The starting design was an antibody Fv modelled against the copper chaperone PCu(A)C from an Acetobacteraceae bacterium, lying across several strands and their neighbouring loops. The structures and binding outcomes here were all computed, and none was measured.

Target: MRWAAAGFLAASVAAVPAAAEGAIDVSRAWTPAVGQARVDAPIYMTVTNHGDAPDSLVRVRCPADLADATEKHATDRGEGGTAMREVKSLAVPAGGTVTLAPDGSHLMLLNVREPLREGQTFRCSLVFQKAGTIPVEVRVAPGGAKEAP

Starting design: VH: EVQLQESGPSLVKPSQTLSLTCSVTGDSVTRYEKSWIRKFPGNKLEYMGYIDHHGDTFYHPSLKSRISITRDTSKNQYYLQLNSVTTEDTATYYCASGRFLVWGAGTTVTVSS VL: DIVLTQSPATLSVTPGDSVSLSCRASQSIFDFLHWYQQKSHESPRLLIKYAGTLVSGIPSRFSGSGSGTDFTLSINSVETEDFGMYFCQQVLPELATFGGGTKLEIK

A model of the two together, with the target as the first chain:
Amino acid sequence: MRWAAAGFLAASVAAVPAAAEGAIDVSRAWTPAVGQARVDAPIYMTVTNHGDAPDSLVRVRCPADLADATEKHATDRGEGGTAMREVKSLAVPAGGTVTLAPDGSHLMLLNVREPLREGQTFRCSLVFQKAGTIPVEVRVAPGGAKEAP
Amino acid sequence: EVQLQESGPSLVKPSQTLSLTCSVTGDSVTRYEKSWIRKFPGNKLEYMGYIDHHGDTFYHPSLKSRISITRDTSKNQYYLQLNSVTTEDTATYYCASGRFLVWGAGTTVTVSS
Amino acid sequence: DIVLTQSPATLSVTPGDSVSLSCRASQSIFDFLHWYQQKSHESPRLLIKYAGTLVSGIPSRFSGSGSGTDFTLSINSVETEDFGMYFCQQVLPELATFGGGTKLEIK
């Protein structure tokens, strides 16, 4: 008699974002660690618009005891090199994906109050013009990181 | 330590404009959102609106036609104006900073003839 | 508007009792809920931020739990200085709203 061991593989099902009514999905939000207070820190993420209409990120709120403000920055490339500038919104095309990454557009925490240490998390809210407000958990990656932890 | 202190009249007549000042110490008035909240008799709290880092404002939809929030960075102050008040505007008014992390002591305003 | 309903309206207890205060939201606010204590003629004092994070300087007998629409503030072994009003507040959308409050009073 052979015993068939029914091994149940516990598949770790990554929680699918609750994309009920909203067409916007935000994933892989992160910031590299910073070793000192009173510096600016970037936030990177992937924003996917599953809808057939364009949307825009119009406001970002991170905890007020974390930083003075949160801004949206575009990266311009041109004469004189690369420059970052604050923008009023970040567009997310219909059916498109926008990656906020170290060499592109990103969010910026202004004047963080405490060092950001690897392994910390914090919660921000992103306000989209059509999709409304979406909470995002941001993870602190190792210093100098180029990708999400 | 950031501190906020409300000041202004304690009595305003109906149809007049209520004007309040929030004096900020320990930080710049331009840091964080700066808000106004009021507490009615009966302990109901109402968020009235804010002015943000850039000077952009948000107002409660029910107040939008008669509220104004402004600031003066040279005085480190921000202000509430509420036009055309009625007795239903009688409340204790609070200023707050940092998405409600720090609150002022509050000032009671009575609207009565 | 997101409506927050607090219950009970009044809770009468003896010092040393453990209590739970309820806040229910009319729609999901995830964990974007704050809890405040307010004593007579004072400004609100922030106790718990983001449903479960205890604010620095607040006694560890206070705790918060919940997400989505159902939230609880717990006080383990109530002390005499804990009597007063307790409010919940949601901060998810631009328009923040408050619950109607729970009065914690001595029996």

H: and L: mark the binder's heavy and light chains, and unprefixed residues are the target's. Numbering is sequential along each chain, not an antibody scheme.

Much of the starting interface was charged. H:Glu33, H:Asp52 and L:Glu94 gathered around Arg59 and Arg61, while H:Arg31 paired with Asp68, L:Lys49 with Asp65 and L:Asp31 with Arg123. Light-chain phenylalanines rested on Pro135.

The first mutant combined H:H54K and L:F32Y. H:His54, in CDR-H2, had hydrogen-bonded to Glu86, and L:Phe32, in CDR-L1, had lain against Ser125 and Pro135. The modelled interface held about level, so the start remained the running best. The lysine formed a salt bridge with Glu86 but sat near Lys72, perhaps offsetting the gain. The tyrosine kept Pro135, touched Arg123 and hydrogen-bonded to the Cys124 backbone.

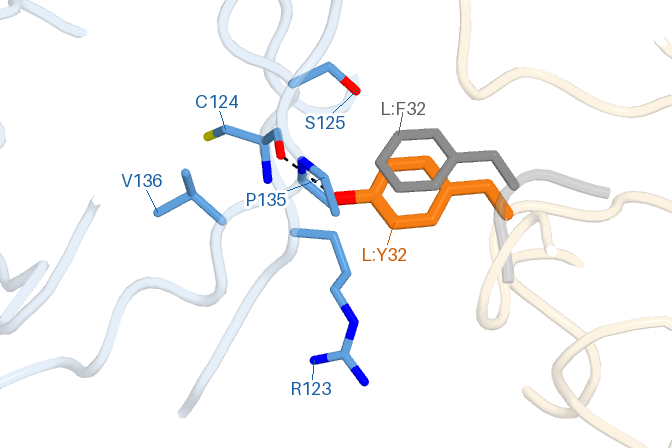
L:F32Y beside Arg123, Cys124, Ser125 and Pro135, with the old side chain gray, the new one orange and target residues blue. In every panel, a dashed line is a polar contact in that particular model; the text counts only contacts that most of the models share.

H:R31Y and H:E33Y replaced the CDR-H1 residues that formed salt bridges with Asp68 and Arg61, respectively. The modelled interface deteriorated sharply, and both swaps were dropped. No reliable pose emerged. Trading both charges for neutral rings was probably costly, though their shares could not be separated.

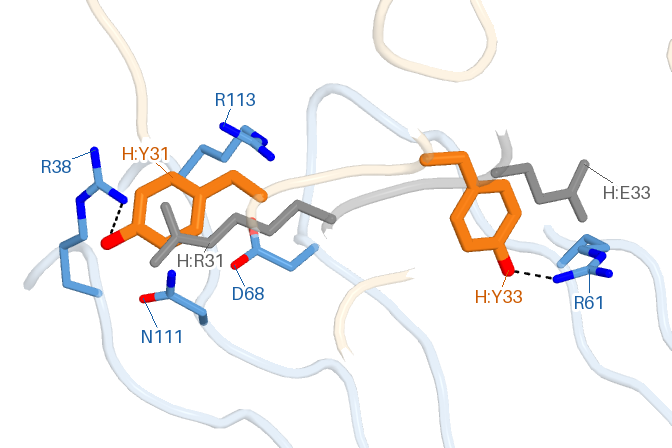
H:R31Y and H:E33Y near Arg61, Asp68 and Arg113.

Next came H:E33D, H:D52W and L:L92H. The old acids had paired with Arg61 and Arg59, and the CDR-L3 leucine had touched Thr133. A large deterioration of the modelled interface ruled this mutant out. The Fv could not be placed with confidence. Shortening one acid and replacing the other with a bulky indole may have disrupted the arginine pairing, but the histidine could also have contributed.

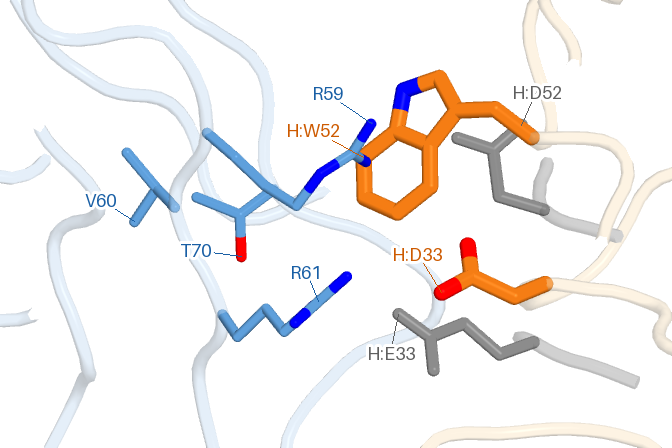
H:D52W and H:E33D near Arg59, Arg61 and Thr70.

H:G98P changed a CDR-H3 glycine that only grazed Ala64. The modelled interface was essentially unchanged, and the start stayed in place. Proline settled against Ala64, but H:Tyr32 and H:Leu101 lost their hold on that loop, which suggested an even trade.

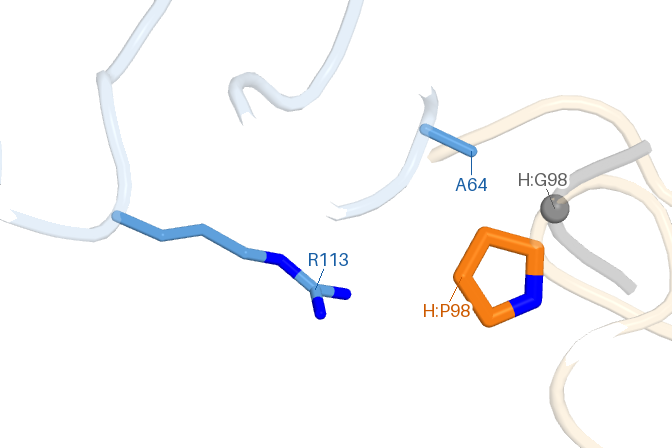
H:G98P with Ala64 and Arg113.

H:K34W altered a CDR-H1 residue with no consistent target contact. Here the modelled interface improved, making this mutant the running best. Tryptophan made no consistent contact either, but the pose shifted. L:Tyr50 reached Pro63, and L:Leu92 gained Pro135 and a backbone hydrogen bond to Ser125, while H:Tyr50 lost its hydrogen bond to Arg61. The benefit was presumably indirect, perhaps through packing within the Fv.

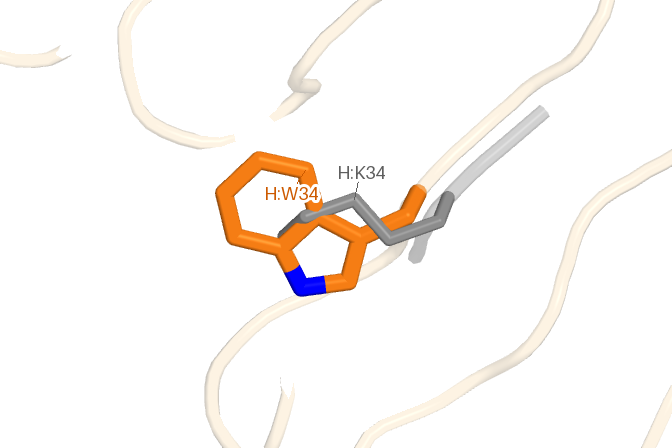
H:K34W, with no target residue close enough to be drawn.

On that background, L:E94T replaced a CDR-L3 glutamate that paired with Arg59 and leaned on Val127. The modelled interface deteriorated, so the glutamate stayed. Threonine made a backbone hydrogen bond to Arg61, apparently a poor substitute for the lost interactions.

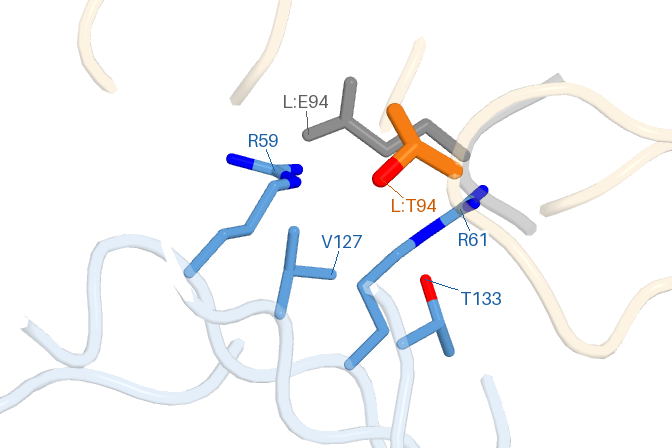
L:E94T among Arg59, Arg61, Val127 and Thr133.

L:E94L put a hydrophobic side chain in place of the same partner of Arg59 and Val127. This too was set aside after the modelled interface deteriorated. Leucine nestled against both residues and made the backbone bond to Arg61. Since packing survived, the missing negative charge was the likely cause.

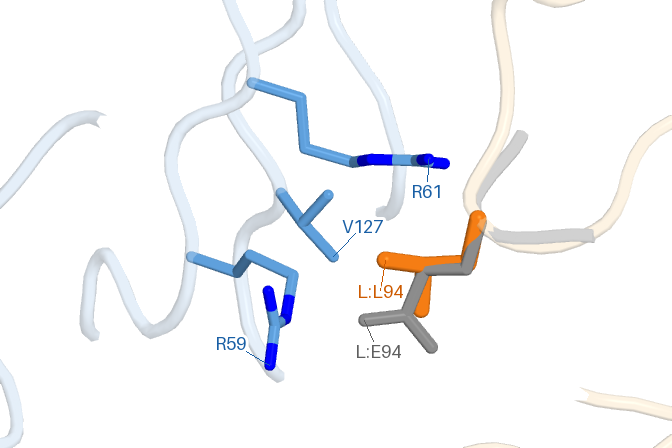
L:E94L with Arg59, Arg61 and Val127.

H:Y50F and L:E94R changed a CDR-H2 tyrosine resting on Arg61 and the glutamate paired with Arg59. The modelled interface deteriorated severely, and neither was kept. There was no trustworthy pose to inspect. A positive charge facing the target's arginines was the obvious suspect, although it was not tested alone.

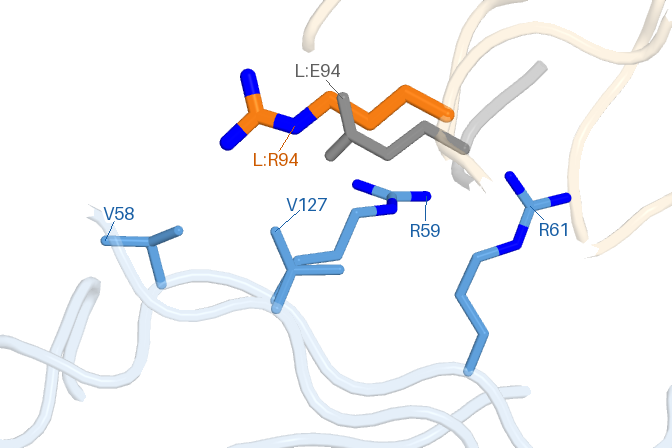
L:E94R near Arg59, Arg61 and Val127.

Another mutant joined H:Y32K with L:E94H. H:Tyr32 had lain on Asp68, with a hydrogen bond between their backbones, and L:Glu94 had held Arg59 and Val127. Deterioration of the modelled interface left the running best as it was. The lysine still touched Asp68 but brought positive charge near Arg113, and the histidine kept only Val127. L:Leu92 also lost Ser125 and Pro135. Either swap could have been responsible.

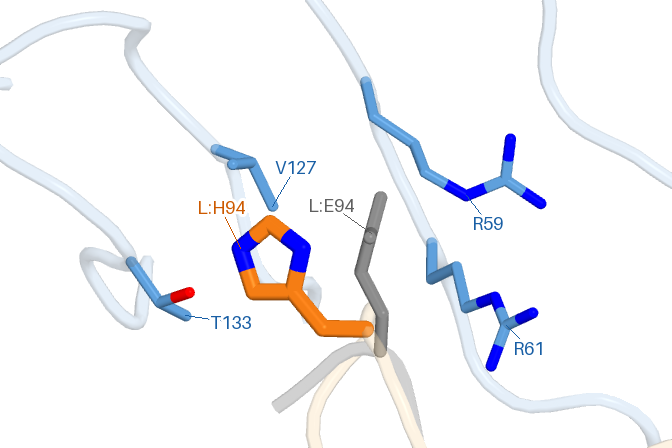
L:E94H beside Arg59, Arg61, Val127 and Thr133.

H:R31Q and H:R99N neutralised two arginines. H:Arg31 had paired with Asp68 while close to Arg38, and H:Arg99, in CDR-H3, had bonded backbone to backbone with Asp65 while close to Arg113. The modelled interface deteriorated, and both arginines were retained. Glutamine merely touched Asp68, and asparagine lay on Ala64 without the backbone bond. Relief from like charges apparently did not repay those losses.

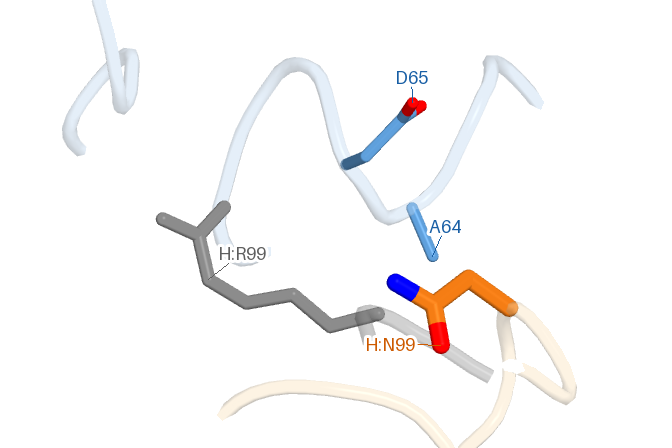
H:R99N near Ala64 and Asp65, with the old binder laid onto the new pose.

Then came H:R99K, L:F32L and L:V91Y. The arginine had made that Asp65 backbone bond, the phenylalanine had covered Arg123, Cys124 and Pro135, and the valine had no regular target partner. With these the modelled interface deteriorated badly, and the mutant was discarded. No dependable pose was found, so a lost aromatic surface or crowding by the tyrosine remained guesses.

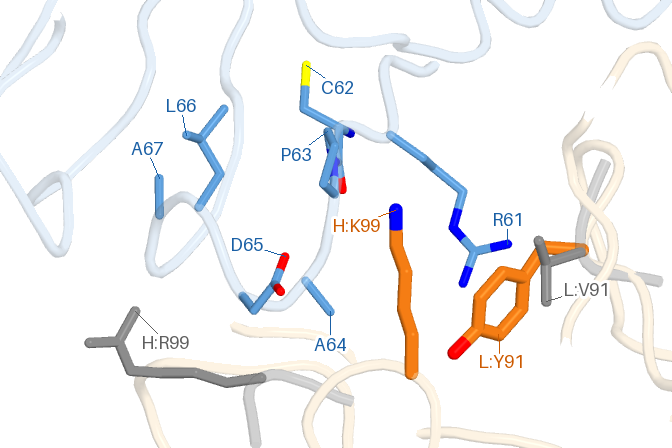
H:R99K and L:V91Y along the target from Arg61 to Ala67, with the mutant laid onto the earlier design's pose.

H:R31K, H:H54R and L:I29V were tried together. H:Arg31 had paired with Asp68 near Arg38, H:His54 had hydrogen-bonded to Glu71 and Glu86, and L:Ile29 had no lasting target contact. The modelled interface improved greatly, and all three entered the running best. Lysine kept the Asp68 salt bridge without the close approach to Arg38, arginine paired with Glu86, and valine stayed off the target. Better-placed positive charges may have helped, but no swap was isolated, and the earlier mutant bridging H:Lys54 to Glu86 had brought no net gain.

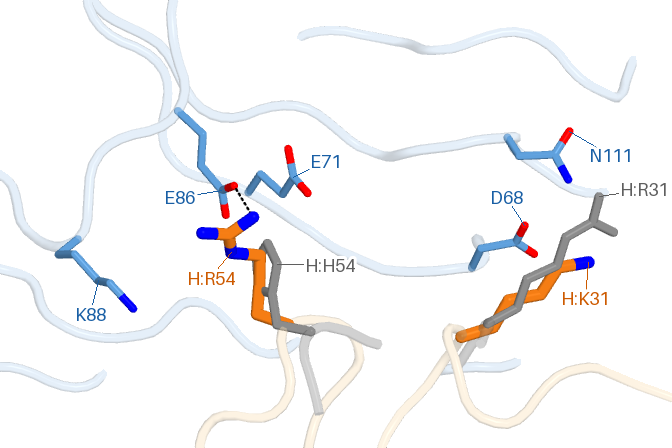
H:H54R and H:R31K with Asp68, Glu71, Glu86 and Lys88.

The following mutant carried H:D27E, H:Y50N and L:F32G. The CDR-H1 aspartate had only brushed Arg113, the tyrosine had rested on and hydrogen-bonded to Arg59, and the phenylalanine had spanned Arg123, Ser125 and Pro135. The result, a steep deterioration of the modelled interface, was not carried forward. The glutamate sat near the like-charged Asp68, asparagine scarcely reached Arg61, and glycine held nothing. Losing both rings probably removed useful packing.

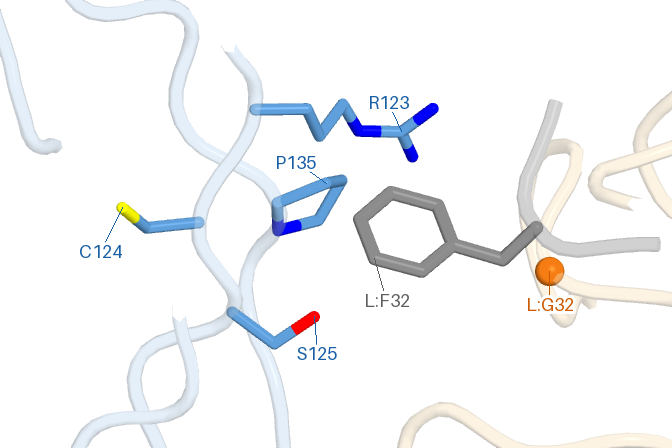
L:F32G opposite Arg123, Cys124, Ser125 and Pro135.

H:Y50F and L:F30H changed that tyrosine on Arg59 and a CDR-L1 phenylalanine on Pro135. The modelled interface improved, giving a new running best. Both new rings kept their packing partners, while the hydrogen bond to Arg59 disappeared and H:Arg99 let go of Arg61. The contacts did not clearly explain the gain. The hydroxyl seemed dispensable here, which strengthened the case against L:E94R in the earlier pairing.

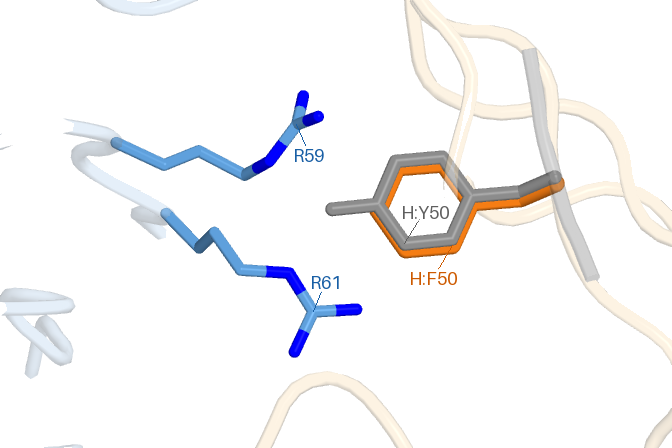
H:Y50F beside Arg59 and Arg61.

H:H53D replaced a CDR-H2 histidine that lay against Ala69 and Glu71 and hydrogen-bonded to the latter. The modelled interface deteriorated, so histidine stayed. Aspartate kept Ala69 but faced Glu71 with a like charge, probably turning attraction into repulsion.

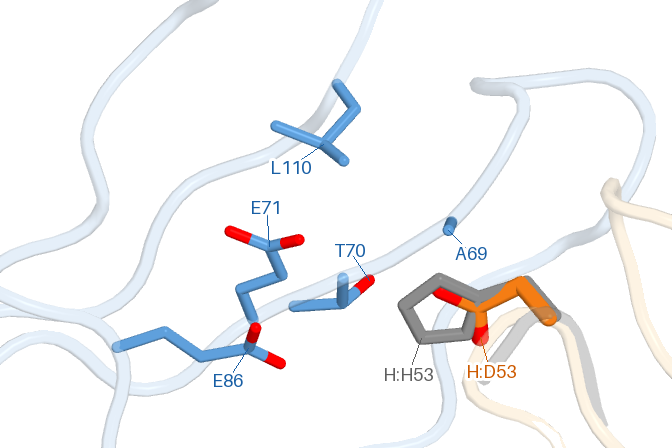
H:H53D among Ala69, Thr70, Glu71 and Glu86.

The best design overall carried H:R31K, H:K34W, H:Y50F, H:H54R, L:I29V and L:F30H. Its modelled interface was confidently placed and greatly improved over the start.

Final design: VH: EVQLQESGPSLVKPSQTLSLTCSVTGDSVTKYEWSWIRKFPGNKLEYMGFIDHRGDTFYHPSLKSRISITRDTSKNQYYLQLNSVTTEDTATYYCASGRFLVWGAGTTVTVSS VL: DIVLTQSPATLSVTPGDSVSLSCRASQSVHDFLHWYQQKSHESPRLLIKYAGTLVSGIPSRFSGSGSGTDFTLSINSVETEDFGMYFCQQVLPELATFGGGTKLEIK

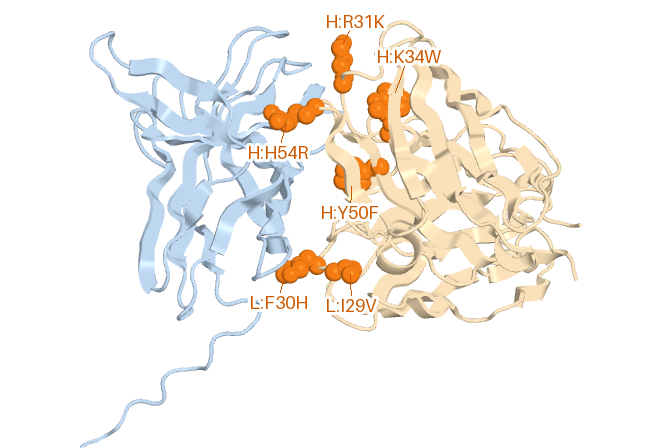
The whole final complex, with the target pale blue, the binder pale orange and side chains that differ from the start as orange spheres.

For this target, the predictions favored acids at H:33, H:52 and L:94 around Arg59 and Arg61, with the clearest evidence for L:Glu94. On the acidic side they favored H:Lys31 at Asp68, H:His53 at Glu71 and H:Arg54 at Glu86, while the untested L:Lys49 and L:Asp31 kept their pairings with Asp65 and Arg123. Rings suited H:32 on Asp68, H:50 on Arg59, and L:30 and L:32 on Pro135, although that evidence came from combined swaps. H:Trp34 helped from outside the contact surface. The predictions disfavored removing or reversing the charge at L:94, placing an acid beside Glu71, and combinations that neutralised H:31 or shrank the aromatic side chains.